Client: The target is a DUF4365 domain-containing protein from Chloroflexota.

Target sequence: MKTRTFRYLQGLREKYGPGIFGKIAQRLLALAFYDADFNVVAERSVQGDDIAVANSVGEKYALEVKTTDKETIPISKGNIDALKERASDGYLPLIAALRIQLLEDWVVANIPLSQLRPGTLPLSRLRAYRMRQLEGSICPAFEAVVNQHFSDVLSGGERYLIRVLDERRGGKP

Starting minibinder: NSEEEEIEARLSPKQRKVADRLERMVEENPDVSLDELQSIIRKHFSSEEDIELVQLAFAARILRMNRREQ

Structure prediction before any mutation:
Amino acid sequence: MKTRTFRYLQGLREKYGPGIFGKIAQRLLALAFYDADFNVVAERSVQGDDIAVANSVGEKYALEVKTTDKETIPISKGNIDALKERASDGYLPLIAALRIQLLEDWVVANIPLSQLRPGTLPLSRLRAYRMRQLEGSICPAFEAVVNQHFSDVLSGGERYLIRVLDERRGGKP
Amino acid sequence: NSEEEEIEARLSPKQRKVADRLERMVEENPDVSLDELQSIIRKHFSSEEDIELVQLAFAARILRMNRREQ
């Protein structure tokens, strides 16, 4: 990630606060999957899996998306149950975590569901299960999406991104 | 902002010099990669606690830089 992109993310987090920033980051990540030739099958702001994606070569991922200022992320029973349900439908269950203060990109991890419990999950445990190849395609796409949409997200917030995602869904029959 | 001041106050002289260098690198090249900045930190420090404190200090300095430019 370039320092320019990092500064954009800090600006969005400062303007909108950590809660809304998490929703913005999730929607930008969904756009990154569109640019990486996935179709976004589901994208949610409520409990359950946050993003479900599939591409034409049969790769299917269900992602729980977390942004944090801490060394841990919160994992709910609802998060675990949604990932298990998607796994039964043939999706690879993933956790995506971002802590920009550590000068890092997304950590996208396939942590075994049997190791997940409601409570807090250390980022160090996610790093042991990183999907480096997926990160290698998604992290550059996320950076491009942030740079492309920063000015409009800064002024229009999450509502702007909802419109952009709706257009991508409607434009890909 | 008191959290940002607390982080800055905890820096050792060596950590402060590295943070100062990183800040100058960003001033000279706004598109410098975080990987390059990270590699400089890890060249000078091996303790994860020392590395994290420098990372947090750098992030706080960049946030202040962003505020000044608004």
């Amino acid at each position: 990630m370039k320092t320019r992109t990092f500064r954009y993310l800090q600006g969005l987090r400062e303007k909108y606060g950590p809660g809304i920033f998490g929703k913005i980051a999730q929607r930008l990540l969904a756009l990154a999957f569109y640019d990486a030739d996935f179709n976004v099958v589901a994208e949610r702001s409520v409990q359950g899996d946050d993003i479900a994606v599939a591409n034409s070569v049969g790769e299917k991922y269900a992602l729980e998306v977390k942004t944090t200022d801490k060394e841990t992320i919160p994992i709910s029973k609802g998060n675990i149950d949604a990932l298990k349900e998607r796994a039964s439908d043939g999706y690879l269950p993933l956790i995506a975590a971002l802590r920009i203060q550590l000068l890092e990109d997304w950590v996208v991890a396939n942590i075994p569901l049997s190791q997940l419990r409601p409570g807090t999950l250390p980022l160090s445990r996610l790093r042991a299960y990183r999907m480096r190849q997926l990160e290698g395609s998604i992290c550059p796409a996320f950076e491009a999406v942030v740079n492309q949409h920063f000015s409009d997200v800064l002024s229009g917030g999450e509502r702007y991104l909802i419109r952009v995602l709706d257009e991508r869904r409607g434009g890909k029959p | 902002n008191s959290e940002e001041e607390e982080i800055e106050a905890r820096l050792s002289p060596k950590q402060r010099k590295v943070a100062d260098r990183l800040e100058r690198m960003v001033e000279e090249n706004p598109d410098v990669s975080l990987d390059e900045l990270q590699s400089i930190i890890r060249k000078h420090f091996s303790s994860e606690e020392d590395i994290e404190l420098v990372q947090l200090a750098f992030a706080a300095r960049i946030l202040r830089m962003n505020r000044r430019e608004q």

Consultant: The structures and binding effects here are computed predictions, not measurements.

Client: In the first round, does D31Q+L34V weaken or strengthen binding? Binder D31 salt-bridges target R4, and binder L34 rests against target M1, F6 and L103.

Consultant: It weakens predicted binding sharply, so the start remains the reference, the design to beat. Q31 loses the salt bridge and the shorter V34 misses target F6. Either loss could be responsible.

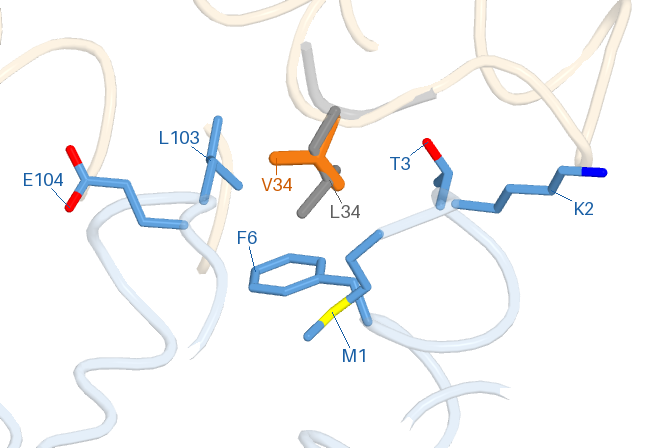
L34V near target M1, F6 and L103, with the old side chain gray, the new one orange and target residues blue. In every panel, a dashed line is a polar contact in that particular model; the text counts only contacts that most of the models share.

Client: Assume S33Q+I62M is introduced. S33 only grazes the target's first residues, while I62 contacts target F6 and R7. Is binding predicted to drop?

Consultant: No, it's predicted to rise, and this becomes the reference. Q33 hydrogen-bonds to the target's M1 backbone and lies against K2. M62 keeps the same partners, perhaps fitting them better through its flexibility. Their contributions can't be separated.

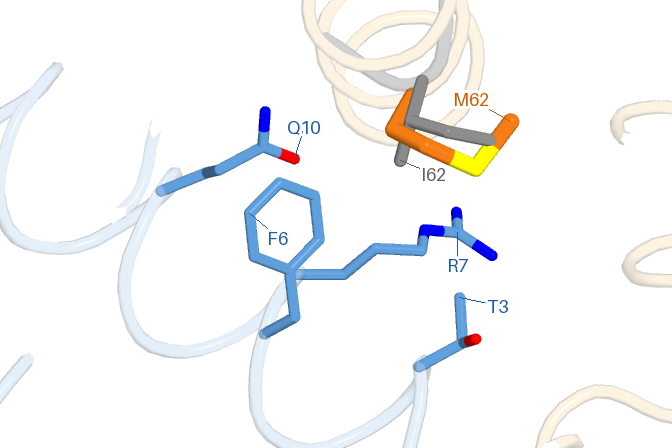
I62M beside target F6 and R7.

Client: How does binding shift with E52Q+A59H? E52 salt-bridges target R99 but sits near like-charged E71. A59 touches target Q101, and its backbone bonds to Q10.

Consultant: It doesn't shift appreciably in the predictions. H59 reaches target F6 and adds a hydrogen bond to Q10, while neutral Q52 sheds both attraction and repulsion. Gains and losses may cancel.

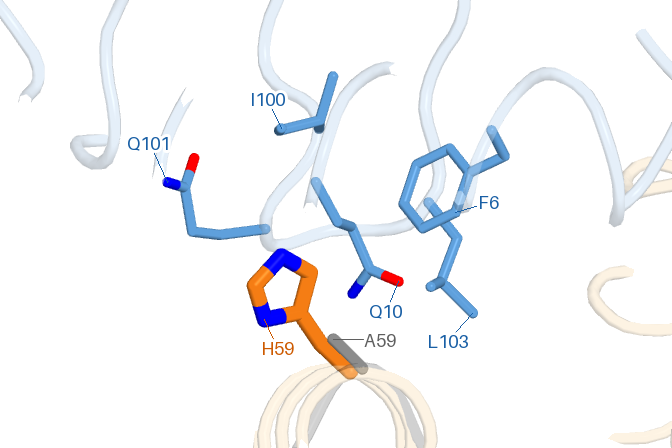
A59H among target F6, Q10 and Q101.

Client: Where does Q38K+D50A+A59V stand? Q38 bonds to the target's L102 backbone, D50 has no lasting contact, and A59 sits by target Q10 and Q101.

Consultant: Level with the reference, as modelled. V59 extends to target F6, L102 and L103, and K38 bonds to the L103 backbone instead. Binder E52 loses its salt bridge, possibly offsetting the extra packing.

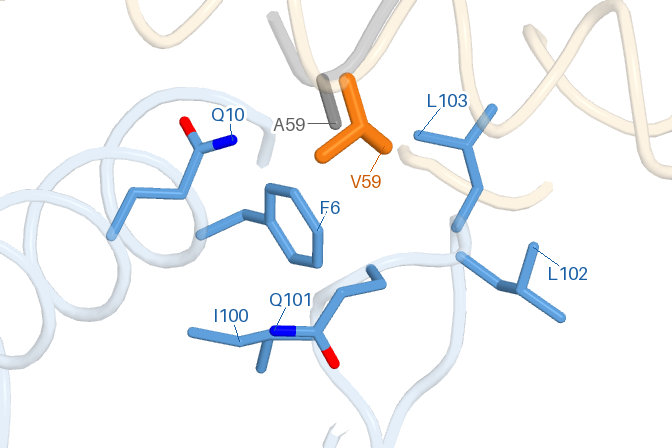
A59V among target F6, Q101, L102 and L103.

Client: Does D31Y+L56Y+L63I weaken or strengthen the association? D31 pairs with target R4, L56 touches target Q101, and L63 spans target Q10 and E14.

Consultant: It's predicted to weaken it greatly. Y31 hydrogen-bonds to target R4 but lacks the charge, Y56 bonds to the target's D69 backbone, and I63 loses target E14. Both rounds replacing D31 fare badly, suggesting its charge matters, though neither isolates it.

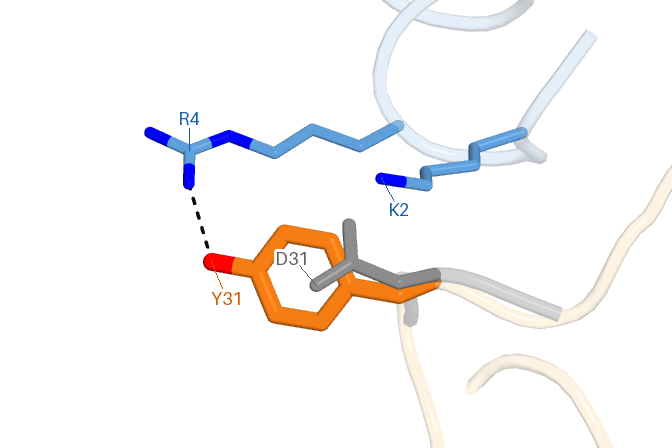
D31Y beside target K2 and R4.

Client: Suppose we introduce L34F+L56R. L34 lies against target M1, T3, F6 and L103, and L56 against Q101. Does predicted binding drop?

Consultant: No, it stays about level. F34 retains target M1, F6 and L103 and reaches E104, while R56 moves to target L102. Position 34 apparently has room for a ring.

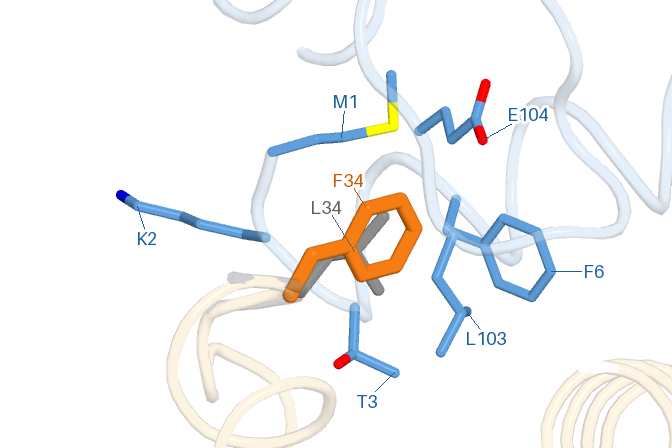
L34F among target M1, F6, L103 and E104.

Client: Does binding shift with Q38R+I41V+L63Q? Q38 bonds to the target's L102 backbone, I41 brushes target L103, and L63 covers target Q10 and E14.

Consultant: No real shift is expected. R38 bonds to the target's L103 backbone, V41 falls out of contact, and Q63 adds a hydrogen bond to target E14. That bond may merely replace bonds to water.

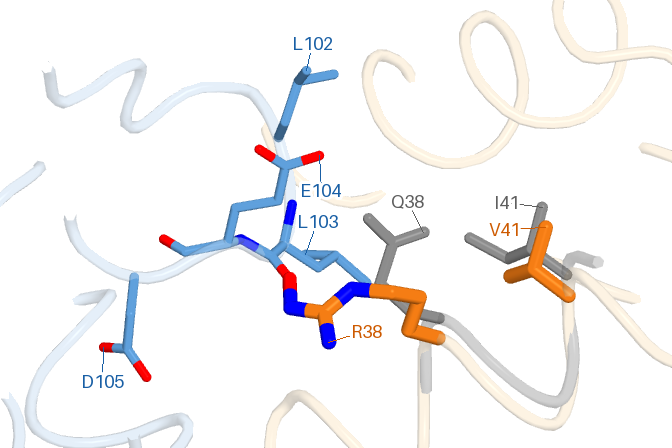
Q38R and I41V near target L102, L103 and E104.

Client: Where does N66R+R67E+E69K stand? N66 hydrogen-bonds to target R7's side chain and backbone, R67 salt-bridges target E14, and E69 salt-bridges R7.

Consultant: Far behind the reference in predicted binding. Both salt bridges vanish, and R66 hardly meets target R7. Positive side chains now face an arginine and a negative one faces a glutamate, so charge mismatch is the likely cause.

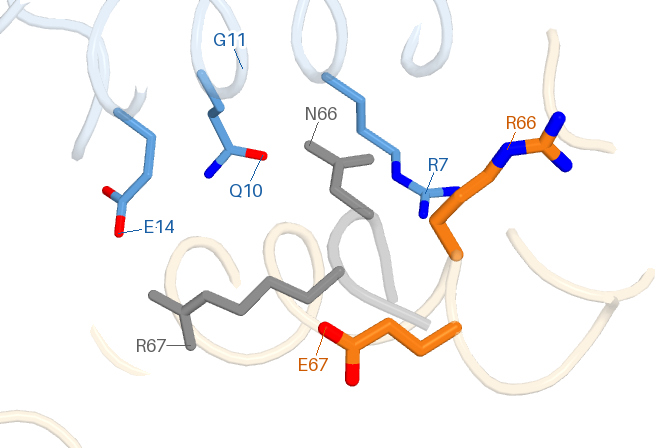
N66R and R67E near target R7 and E14.

Client: Does Q33P+Q38R+L63Q weaken or strengthen binding? Q33 and Q38 bond to the target's backbone at M1 and L102 respectively, and L63 contacts target Q10 and E14.

Consultant: Neither, by prediction. R38 and Q63 behave as before, while P33 gives up the bond to target M1. That bond therefore looks dispensable here.

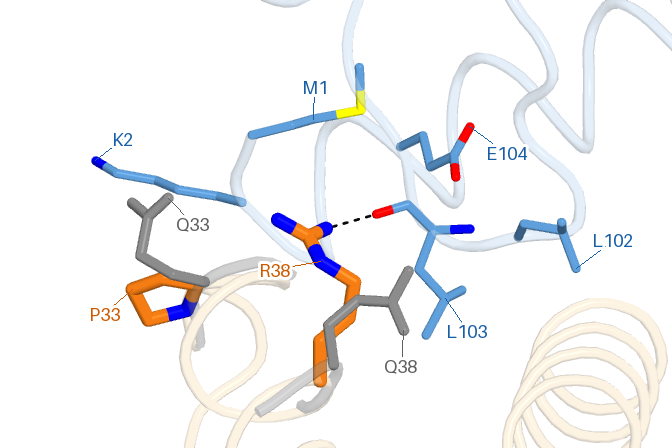
Q38R and Q33P with target M1, K2, L102 and L103.

Client: Assume L34Q+L56Q+A59S. L34 contacts target M1, F6 and L103, while L56 and A59 both touch target Q101. Is binding predicted to fall?

Consultant: No, it's predicted to hold. Q34 keeps those three partners, Q56 mostly withdraws, and S59 bonds to the target's Q101 backbone. At position 34, reach may matter more than hydrophobicity: leucine, phenylalanine and glutamine all touch target F6, unlike valine.

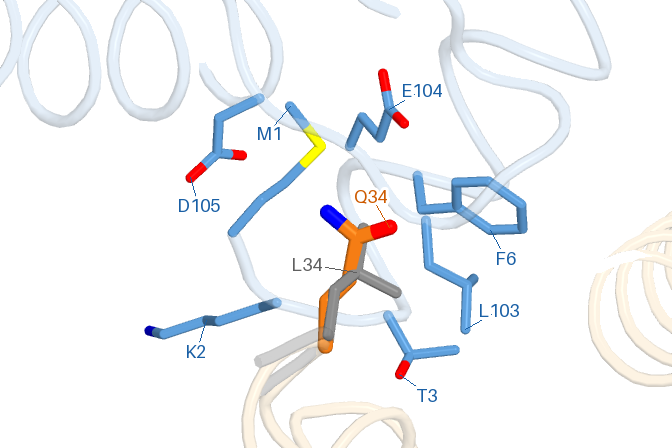
L34Q among target M1, F6 and L103.

Client: How does binding move with V26L+M65W? V26 rests on target T3, and M65 on target R7.

Consultant: Steeply downward, the predictions say. Both larger side chains keep the same partners, so the contacts don't explain it. Crowding is one possibility.

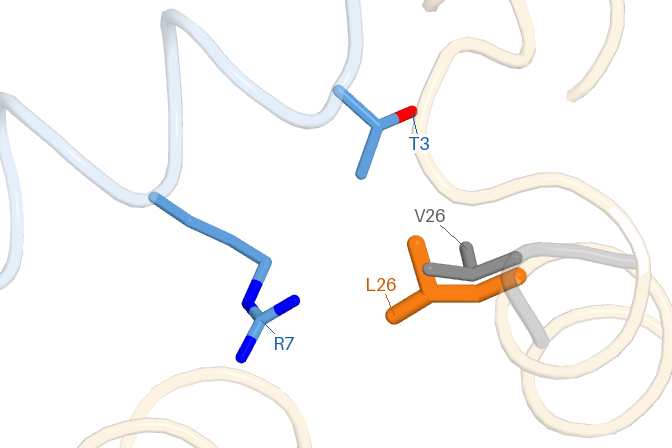
V26L near target T3 and R7.

Client: Where does E52R+E69Q stand? E52 lies between target E71 and R99, pairing with the latter, and E69 salt-bridges target R7.

Consultant: Its computed binding is level with the reference. R52 pairs with target E71 instead, and Q69 holds target R7 by a hydrogen bond. With both charges nearby, position 52 seems to accept either sign.

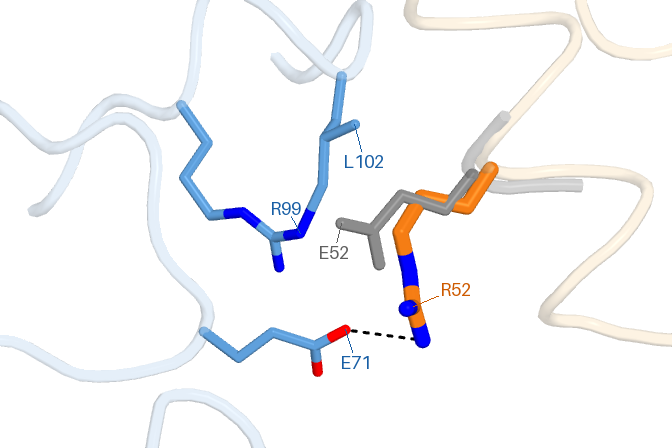
E52R near target E71, R99 and L102.

Client: Does P30A+Q55L+M62I weaken or strengthen the association? P30 bonds backbone to backbone with target R4, Q55 bonds to the target's L102 backbone, and M62 contacts target F6 and R7.

Consultant: It weakens it considerably in the model. A30 and I62 keep their contacts, but L55's side chain cannot hydrogen-bond. That loss, a loop loosened without proline, or undoing the earlier methionine replacement could each contribute.

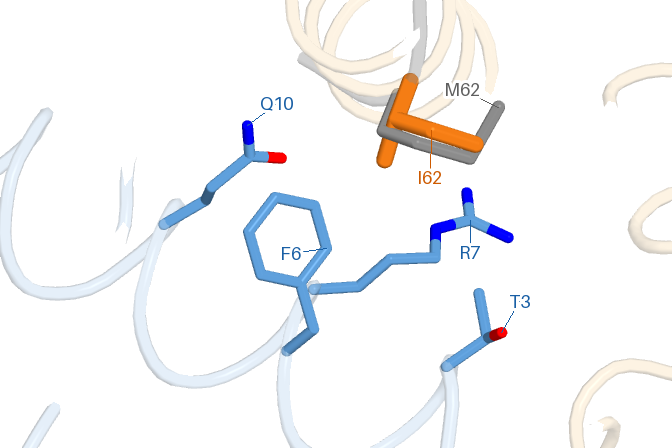
M62I beside target F6 and R7.

Client: Assume Q38K+L56R+A59V. Q38 bonds to the target's L102 backbone, L56 and A59 touch target Q101, and A59's backbone bonds to target Q10. Is binding predicted to drop?

Consultant: No, it's predicted to rise, making this the reference. V59 packs against target F6, Q101 and L102, and R56 against L102, despite nearby positive R99. K38 makes little contact, while binder Q55 bonds to the target's L103 backbone. Each replacement appears in an earlier level round, so the benefit may depend on combining them.

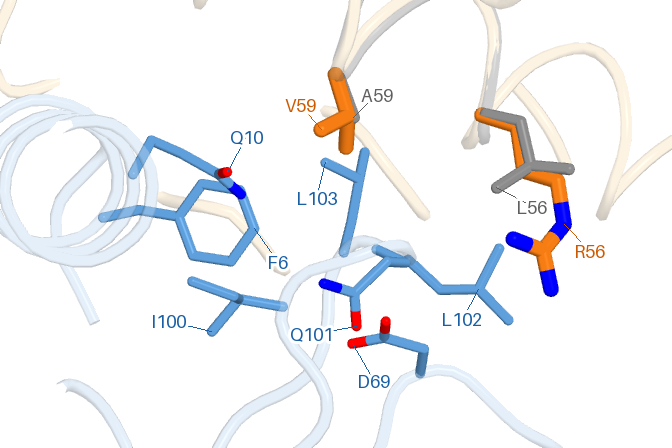
A59V and L56R among target F6, Q101 and L102.

Client: Does binding shift with L37N+L63N? L37 skims target T3 and L103, and L63 contacts target Q10 and E14.

Consultant: Predicted binding stays about the same. N37 gains a hydrogen bond to target T3, while the polar N63 pulls back from its partners, perhaps an even trade.

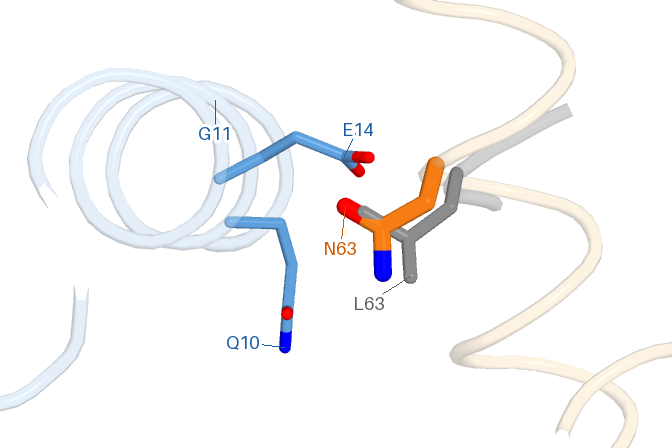
L63N near target Q10 and E14.

Client: Where does V32A+E52H+R67N stand? V32's backbone bonds to target T3, E52 touches target L102 near E71, and R67 salt-bridges target E14.

Consultant: Far behind the reference, as predicted binding goes. A32 keeps the backbone bonds, H52 makes little contact, and N67 loses target E14. Since position 52 tolerates other replacements, I suspect the missing salt bridge, or poorer support for the loop from alanine.

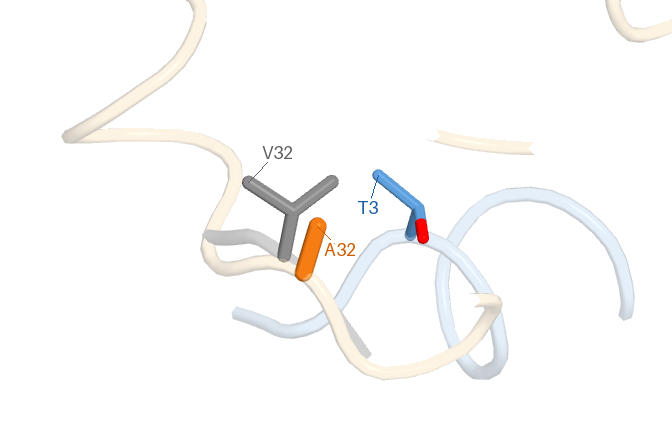
V32A beside target T3.

Client: Does L63F+N66Q+E69Q weaken or strengthen binding? L63 contacts target Q10 and E14, N66 hydrogen-bonds to target R7, and E69 salt-bridges it.

Consultant: It weakens modelled binding substantially. F63 loses target E14, Q66 leaves target R7 for G11, and Q69 keeps a hydrogen bond to R7. E69Q is tolerated in an earlier round, which points toward the longer side chain at 66 or the ring at 63.

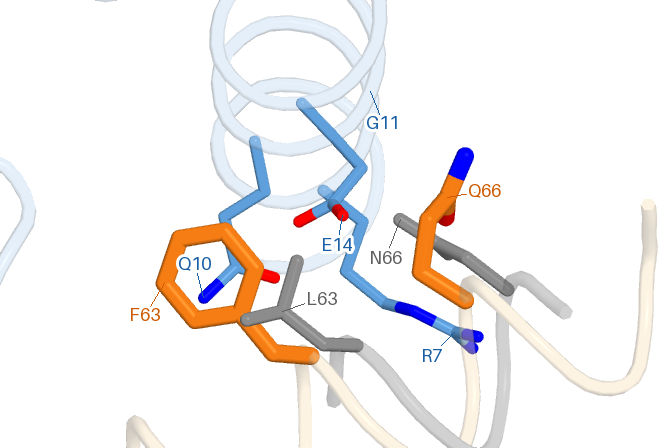
N66Q and L63F near target R7, Q10, G11 and E14.

Client: Which design is best overall?

Consultant: The one carrying S33Q+Q38K+L56R+A59V+I62M, which is predicted to bind far better than the start.

Final sequence: NSEEEEIEARLSPKQRKVADRLERMVEENPDVQLDELKSIIRKHFSSEEDIELVQRAFVARMLRMNRREQ

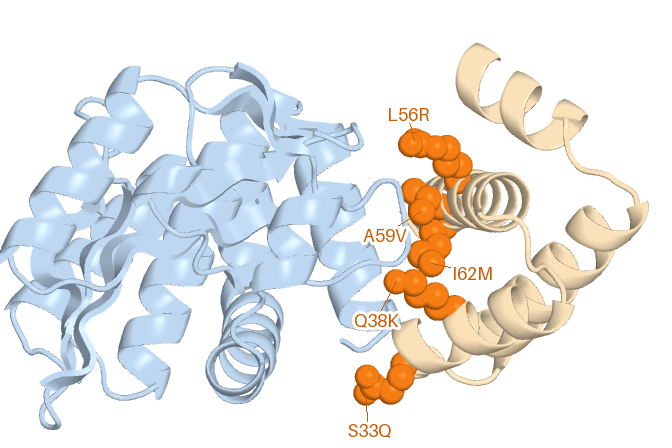
The final complex, target pale blue and binder pale orange, with side chains that differ from the start as orange spheres.

Client: What does this target want from a binder?

Consultant: The predictions favor a stretch at binder positions 30 to 34 whose backbone bonds to the target's first four residues, with D31 facing target R4 and a side chain at 34 long enough to reach target F6. Along the binder's last helix, they favor V59 and M62 against target F6, with Q55 and R56 along target L102 and L103. Further on, they favor N66 and an acid or amide at 69 for target R7, and R67 for target E14. Binder positions 33, 38 and 52 look permissive.

They disfavor removing the charges at 31 and 67, lengthening N66, enlarging 26 and 65 together, and possibly placing branched isoleucine or bulky phenylalanine at 63. Every round combines replacements, so these preferences remain inferences.